# Shaping a nanobody against a phosphopantetheine-binding protein

The target, a phosphopantetheine-binding protein from Actinomycetes (possibly one domain of it): MNAPPSTSEDRQLTVDALRRAVPGLVPEDLDDLADADPLRERLELDSLDFLAFAETLAATARVRIDETDYPDLATLGSCVAFLHRRRASTP

The starting nanobody: QVQLQESGGGLVQAGGSLRLSCAASGTTFSENSLGWYRQAPGKEREFVAAINSRGRTRYADSVKGRFTISRDNAKNTVYLQMNSLKPEDTAVYYCAVFGDVPGTRALYFYWGQGTQVTVSS

Here is the predicted structure of the unmutated complex.
Amino acid sequence: MNAPPSTSEDRQLTVDALRRAVPGLVPEDLDDLADADPLRERLELDSLDFLAFAETLAATARVRIDETDYPDLATLGSCVAFLHRRRASTP
Amino acid sequence: QVQLQESGGGLVQAGGSLRLSCAASGTTFSENSLGWYRQAPGKEREFVAAINSRGRTRYADSVKGRFTISRDNAKNTVYLQMNSLKPEDTAVYYCAVFGDVPGTRALYFYWGQGTQVTVSS
């Protein structure tokens, strides 16, 4: 059953962007990720890894992400909330 | 105050080459990444290439094999060698400096003013 954009869809987009942008990640790294875990520390992402993640997420989720948005992308949960706001408010 | 000054842009025929440079000054952080983005008229800014202080690079798929990023750490300067240029590469090219604030995972970003690259067919 397809519902309006949901946290499950937003979560999958976030996980997919991480996997695509950071080729050293294995499924186990992502499977154990709690919503509140800080992504950069938990996954050991340097600034280039995070940049790649943000650009990939913007492209696949079809949302605009500027560098001023990066603090909102600190955890899996905050990424989901960010996507919900940006995809729900698209005119 | 961090300042970024791009140079090397211009008009070139398809198939030609240009070399962009950008010096970052005023930064107080010893470890940074330097990068290039571009924006064509009517399009969103897109990532081109970046290089960290240790020399690790990333490239957009659209430029791999044609563009090479490099840096001179002593001058805190980044270069973009652009070969086999296509009309699709026409854009304003922006330099960026970014990295972690020391002791944190807080990212800083500073942008240059841009330099025009025009590739004629």

The site centres on a target helix carrying hydrophobic L48, F50, L51 and A52. Around them lie the target's acidic D46, D49, E55 and E67, basic R40 and R64, and aromatic Y70. The nanobody meets this surface with its CDR2 and CDR3 loops and part of its framework.

Nothing here is measured: every structure and outcome is a computed prediction. Numbering runs sequentially along each chain and follows no antibody scheme. All edits are to the binder, and each candidate is built from the best design so far, called the reference.

## CDR2 and CDR3 around the central helix

Does N52V/F98Y/D100E/F109P retain, exceed or fall short of the starting design's binding? Binder N52 and F98 touch target L48, with F98 also on S47 and L51; D100 pairs with target R40, and F109 covers target L51, E67 and Y70. The candidate is predicted to fall far short. It has no reliable placement, so no single edit can be blamed.

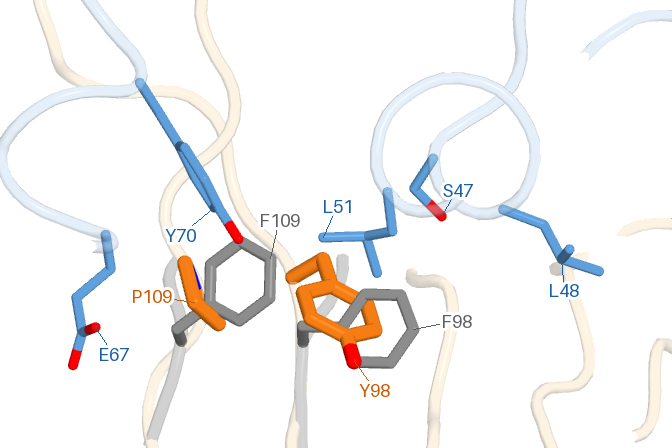
F98Y and F109P near target S47, L48, L51, E67 and Y70, with old side chains gray, new ones orange and target residues blue. Throughout, dashed lines are the polar contacts of just the one model drawn; a bond that most other predictions lack is treated as absent in the text.

What is the expected outcome of R58Y/D100E? Binder R58 hydrogen-bonds to the backbone of target A21 and rests on L48 and A52, while D100 forms a salt bridge with target R40. Binding is expected to be greatly diminished. The complex is too uncertain for contacts to explain why.

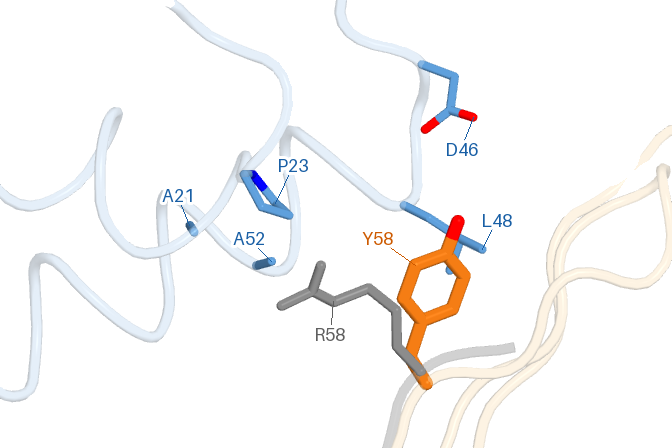
R58Y overlaid on the reference pose, with target A21, P23, D46, L48 and A52.

What does R58Y/A106F do to binding? It replaces the same arginine, along with CDR3's A106, which has no stable contact. It strengthens predicted binding and becomes the reference. Y58 lies against target A52 and hydrogen-bonds to T56, while F106 finds no steady partner. A ring tipped with a hydroxyl plausibly suits this partly polar helix face, though the two edits are not separated.

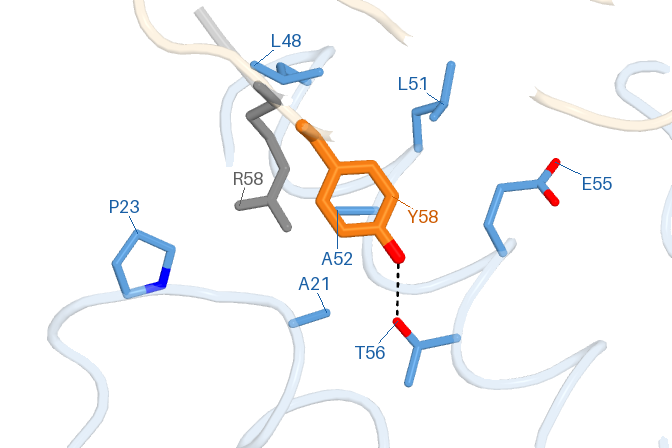
R58Y among target A21, L48, L51, A52, E55 and T56.

## Loop positions at the rim

Does V101D, at a CDR3 valine with no lasting target contact, match, beat or trail the reference? It is predicted to trail far behind. No dependable pose emerges; a charge here may disturb the loop's shape, but that is conjecture.

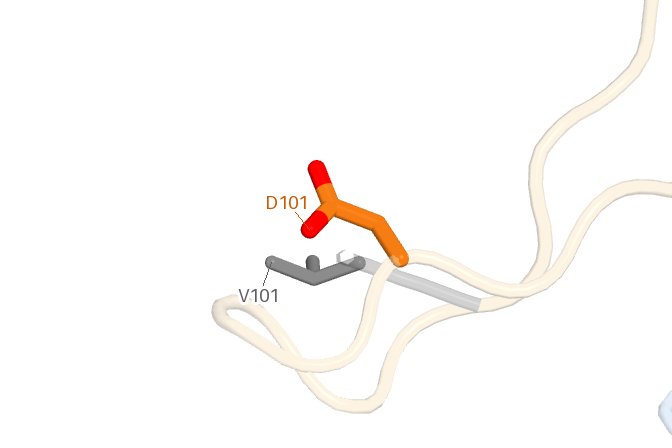
V101D, with no target residue near enough to draw.

What should we expect from T28I, in CDR1, where the threonine has no steady hold on the target? Predicted binding improves, and I28 is carried forward. The isoleucine makes no steady contact either, and binder S33 loses a hydrogen bond to target S47, so the contacts do not account for the gain.

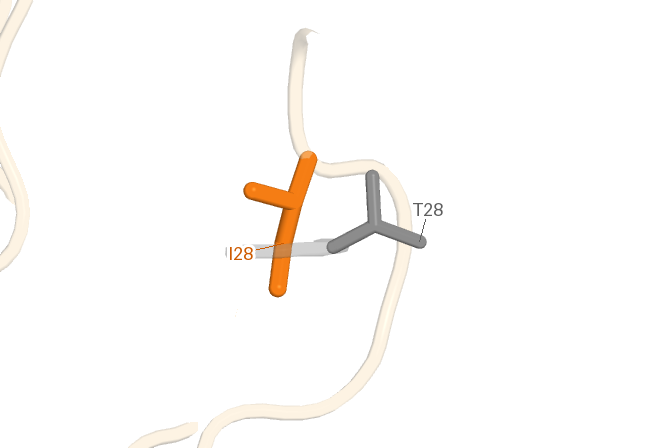
T28I, with no target residue in drawing range.

How does G55P/G103Q affect binding? Neither glycine, in CDR2 and CDR3 respectively, consistently touches the target. Modelled binding weakens sharply. The new side chains find no partners, and the pose shifts: binder N52 gains contacts with target D46 and D49, but framework E44 and R45 let go of target R64. One or both loops may need backbone shapes that these replacements discourage.

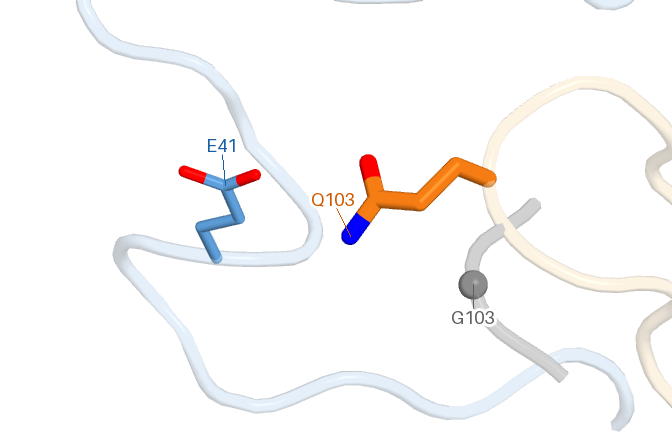
G103Q near target E41, with the old binder overlaid on the new pose.

## CDR3 and the patch around target R40

Does S33K/D100Q/R105V/F109I keep, exceed or fall below the reference's binding? Binder S33 grazes target S47 and L48, D100 pairs with target R40, R105 touches target R40 and E41, and F109 lies on target E67 and Y70. The prediction falls far below. In a different pose, K33 pairs with target D49, Q100 and V105 move onto target L51, and I109 loses contact. The new salt bridge apparently cannot replace the original CDR3 anchors.

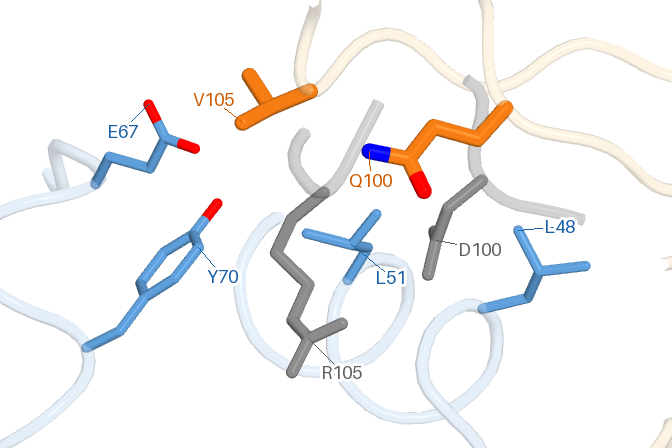
R105V and D100Q with target L48, L51, E67 and Y70, the old binder overlaid on the new pose.

What is the likely outcome of E31N/R54D/D100E/T104D? Binder E31 sits near the like-charged target D46, D100 pairs with target R40, and R54 and T104 lack steady contacts. Binding is predicted to improve, and all four edits join the reference. E100 keeps the salt bridge, while N31, D54 and D104 make no stable contact. Binder R56 and R105 gain salt bridges to target D46 and E41 respectively, and S33 regains target S47. Relief of charge repulsion may contribute, but the credit belongs to the set.

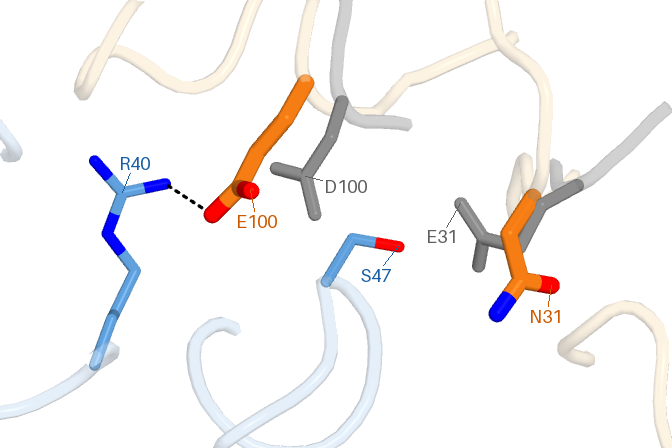
D100E and E31N, with target R40 and S47.

What does I28T/Y58N/E100D/F106A do to binding? In the reference, Y58 spans target L48, L51, A52, E55 and T56, E100 pairs with target R40, F106 now rests on target P71, and I28 has no partner. Predicted binding weakens greatly. N58 holds only target L48, and A106 just brushes target R40, although D100 keeps its salt bridge. Lost aromatic packing is a likely cause.

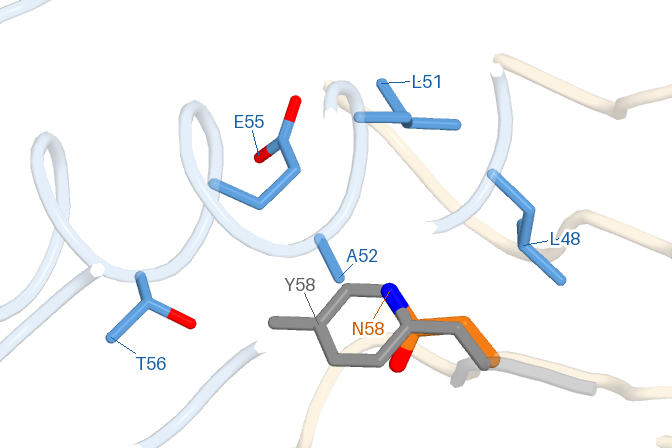
Y58N facing target L48, L51, A52, E55 and T56.

Does G99I equal, surpass or lag the reference? This CDR3 glycine only skims target S47. The candidate is predicted to lag far behind. I99 makes no stable contact, and although binder E100 and D104 gain hydrogen bonds, Y58 leaves target L51 and R105 loses its salt bridge to target E41. A branched side chain may force the loop to rearrange.

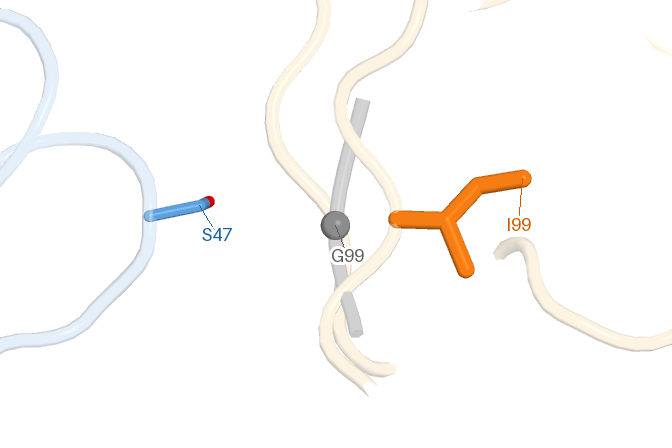
G99I beside target S47.

What is expected of G99E, which puts an acid at that same glycine beside target S47? Predicted binding diminishes, though less than with isoleucine. E99 finds no partner, and binder Y58 again leaves target L51. With both a greasy and a charged replacement costly, glycine's small size or flexibility probably matters.

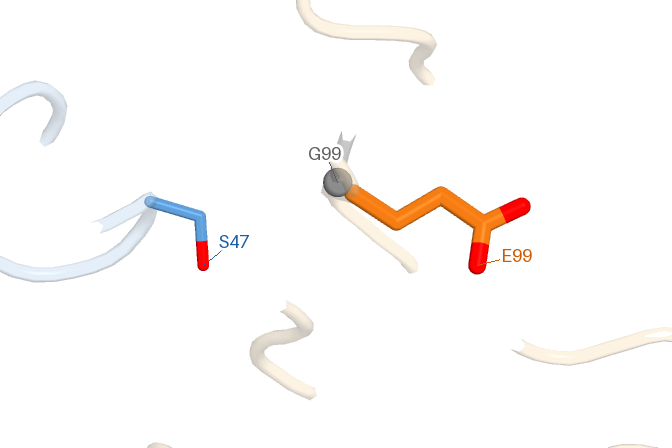
G99E beside target S47.

## Polar contacts and their aromatic neighbours

How does N52D/E100D/G103P/F106L change binding? Binder N52 hydrogen-bonds to target D46 and touches L48, E100 pairs with target R40, F106 meets target P71, and G103 has no steady contact. Computed binding weakens. D52 places a negative charge beside target D46, D100 keeps its bridge, and neither P103 nor L106 engages. Binder R105 also loses its bridge to target E41, so several effects may combine.

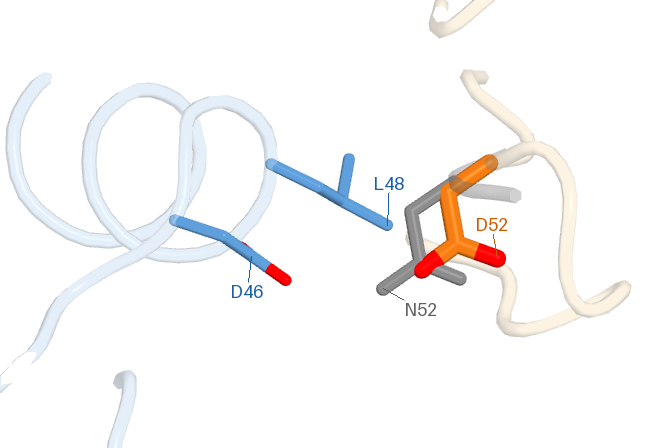
N52D, one of this candidate's edits, with target D46 and L48.

Does N52D alone, changing the amide that bonds to target D46, retain, exceed or fall short of the reference's binding? It is predicted to fall short. D52 still touches target L48, but the hydrogen bond gives way to two neighbouring acids. Because aspartate and asparagine are nearly the same size, the cost probably comes from charge and the missing hydrogen-bond donor.

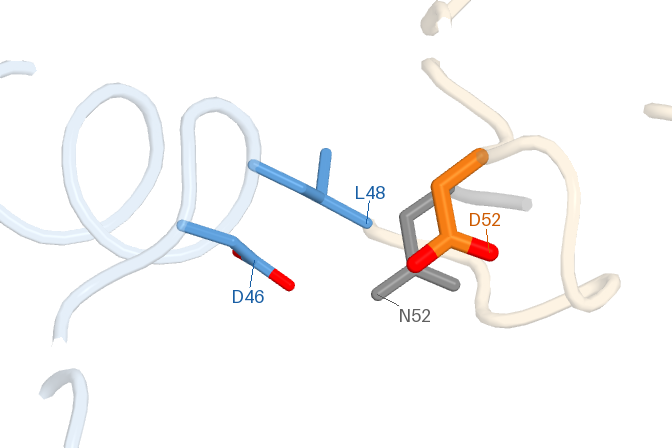
N52D next to target D46 and L48.

What is the expected outcome of R105K? The arginine makes a backbone hydrogen bond with target R40 and a salt bridge with target E41. Predicted binding is about unchanged, and the reference keeps R105. K105 preserves the backbone bond without the salt bridge, suggesting that this bridge adds little.

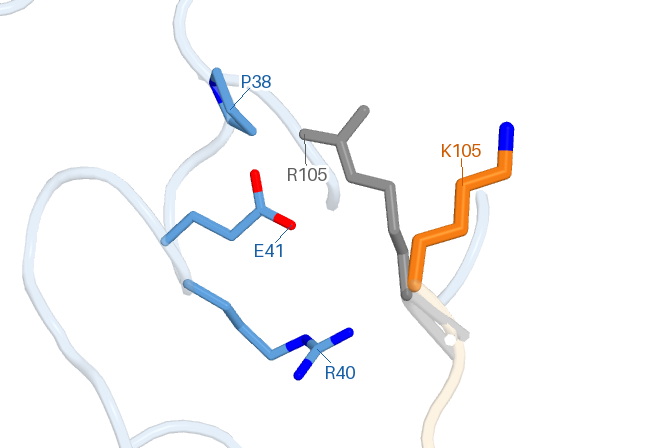
R105K with target P38, R40 and E41.

What does F106L/F109R do to binding? F106 lies against target P71, and F109 against target E67 and Y70. Modelled binding weakens greatly. L106 loses contact, while R109 forms salt bridges with target E55 and E67 and a hydrogen bond to Y70. Some framework contacts with target R64 disappear. The new charge pairs may not repay the lost rings and the cost of stripping water from charged groups.

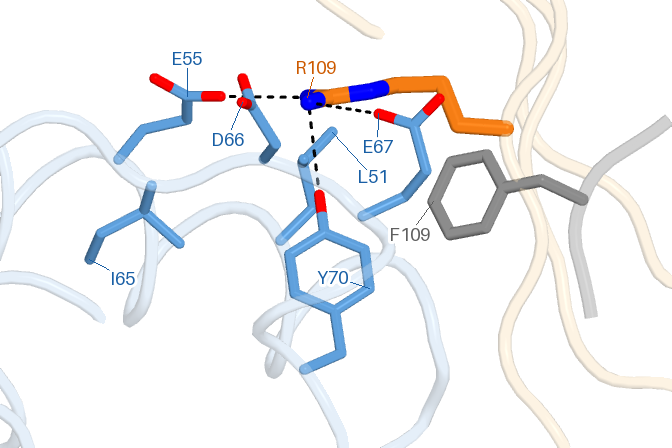
F109R among target L51, E55, E67 and Y70.

Does N52A/G99I/E100Q/F109Y match, beat or trail the reference? Binder N52 contacts target D46 and L48, G99 grazes target S47, E100 pairs with target R40, and F109 covers target E67 and Y70. It is predicted to trail by a wide margin, with no trustworthy pose. G99I is costly alone and may suffice to explain this, so little can be concluded about the other edits.

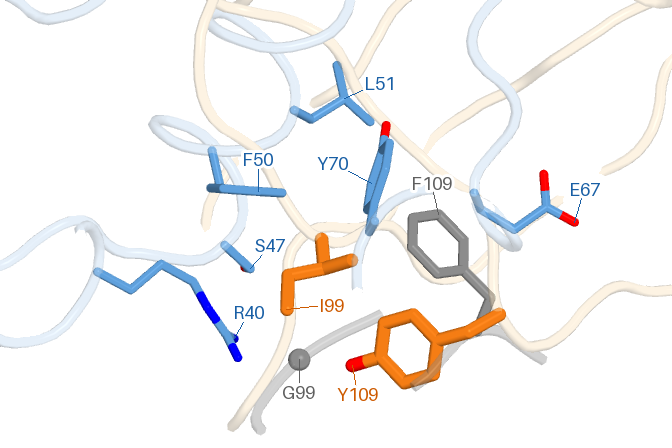
F109Y and G99I overlaid on the reference pose, with target R40, S47, F50, L51, E67 and Y70.

## CDR2 against the helix face

What should we expect from Y58N alone? The tyrosine covers target L48, L51, A52 and E55 and hydrogen-bonds to T56. Predicted binding is much diminished. N58 only brushes target L48 and A52, and binder R45 loses its backbone bond with target R64. Asparagine seems too short and polar to cover this surface.

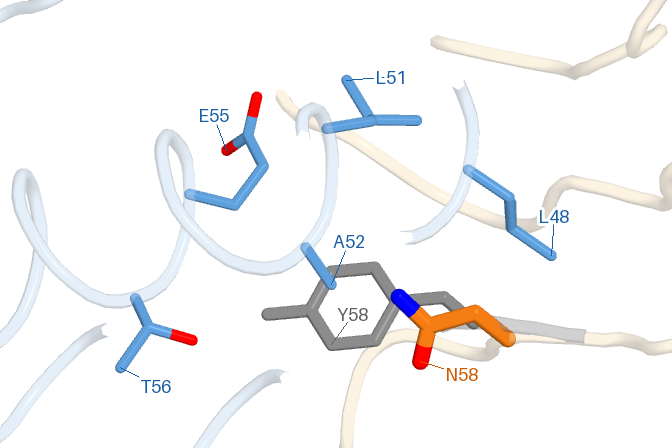
Y58N with target L48, L51, A52, E55 and T56.

What does N52Y do, putting a ring where asparagine meets target D46 and L48? It weakens predicted binding severely. No convincing pose remains to explain the loss, though tyrosine may simply be too bulky for this spot.

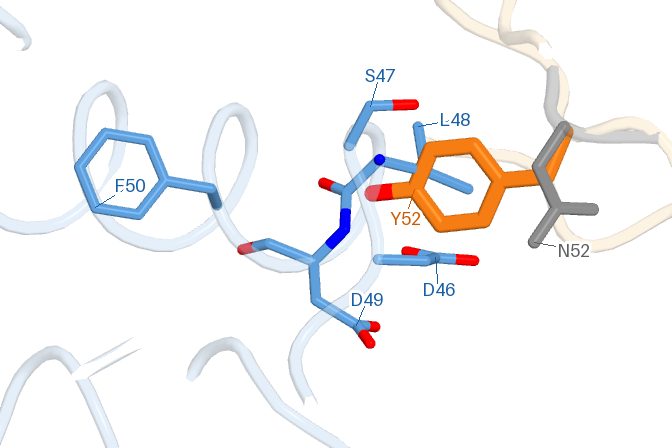
N52Y overlaid on the reference pose, with target D46, S47, L48, D49 and F50.

## The whole interface

The best design carries T28I/E31N/R54D/R58Y/D100E/T104D/A106F. It is predicted to bind far better than the start, with a confidently modelled interface.

Its sequence: QVQLQESGGGLVQAGGSLRLSCAASGTIFSNNSLGWYRQAPGKEREFVAAINSDGRTYYADSVKGRFTISRDNAKNTVYLQMNSLKPEDTAVYYCAVFGEVPGDRFLYFYWGQGTQVTVSS

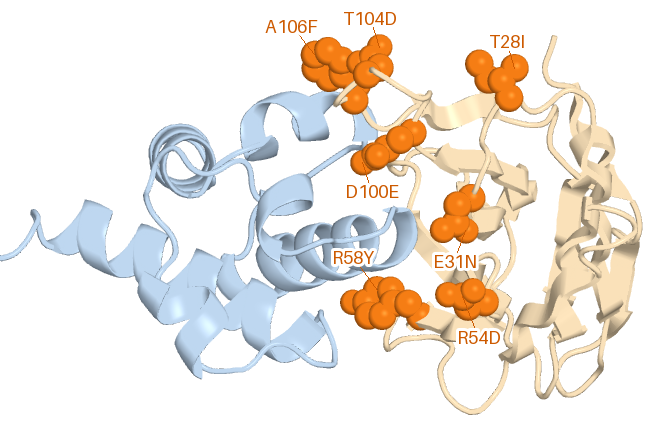
The final complex, with the target pale blue, the binder pale orange and side chains that differ from the start as orange spheres.

The predictions favor broad aromatic and hydrophobic cover of the central helix and its surroundings. Binder F47, Y58 and F98 gather around target L51, with Y58 also bonding to target T56. Binder L107 reaches target F50 and Y70, F109 covers target E67 and Y70, and F106 meets target P71. Among these, the case for tyrosine at 58 is the most direct.

Around that core, they favor matched polar partners: a small neutral amide at binder 52 for target D46, S33 for target S47, R56 for target D46 and D49, and an acid at 100 for target R40. Framework E44 and R45 hold target R64 and E67, and either arginine or lysine serves at binder 105. Isoleucine at binder 28 helps for reasons the contacts do not show.

On the binder, the predictions argue against an acid or a bulky ring at 52, a short polar residue at 58, replacing G99, aspartate at 101, and giving up the rings at 106 and 109 together, even in exchange for new salt bridges.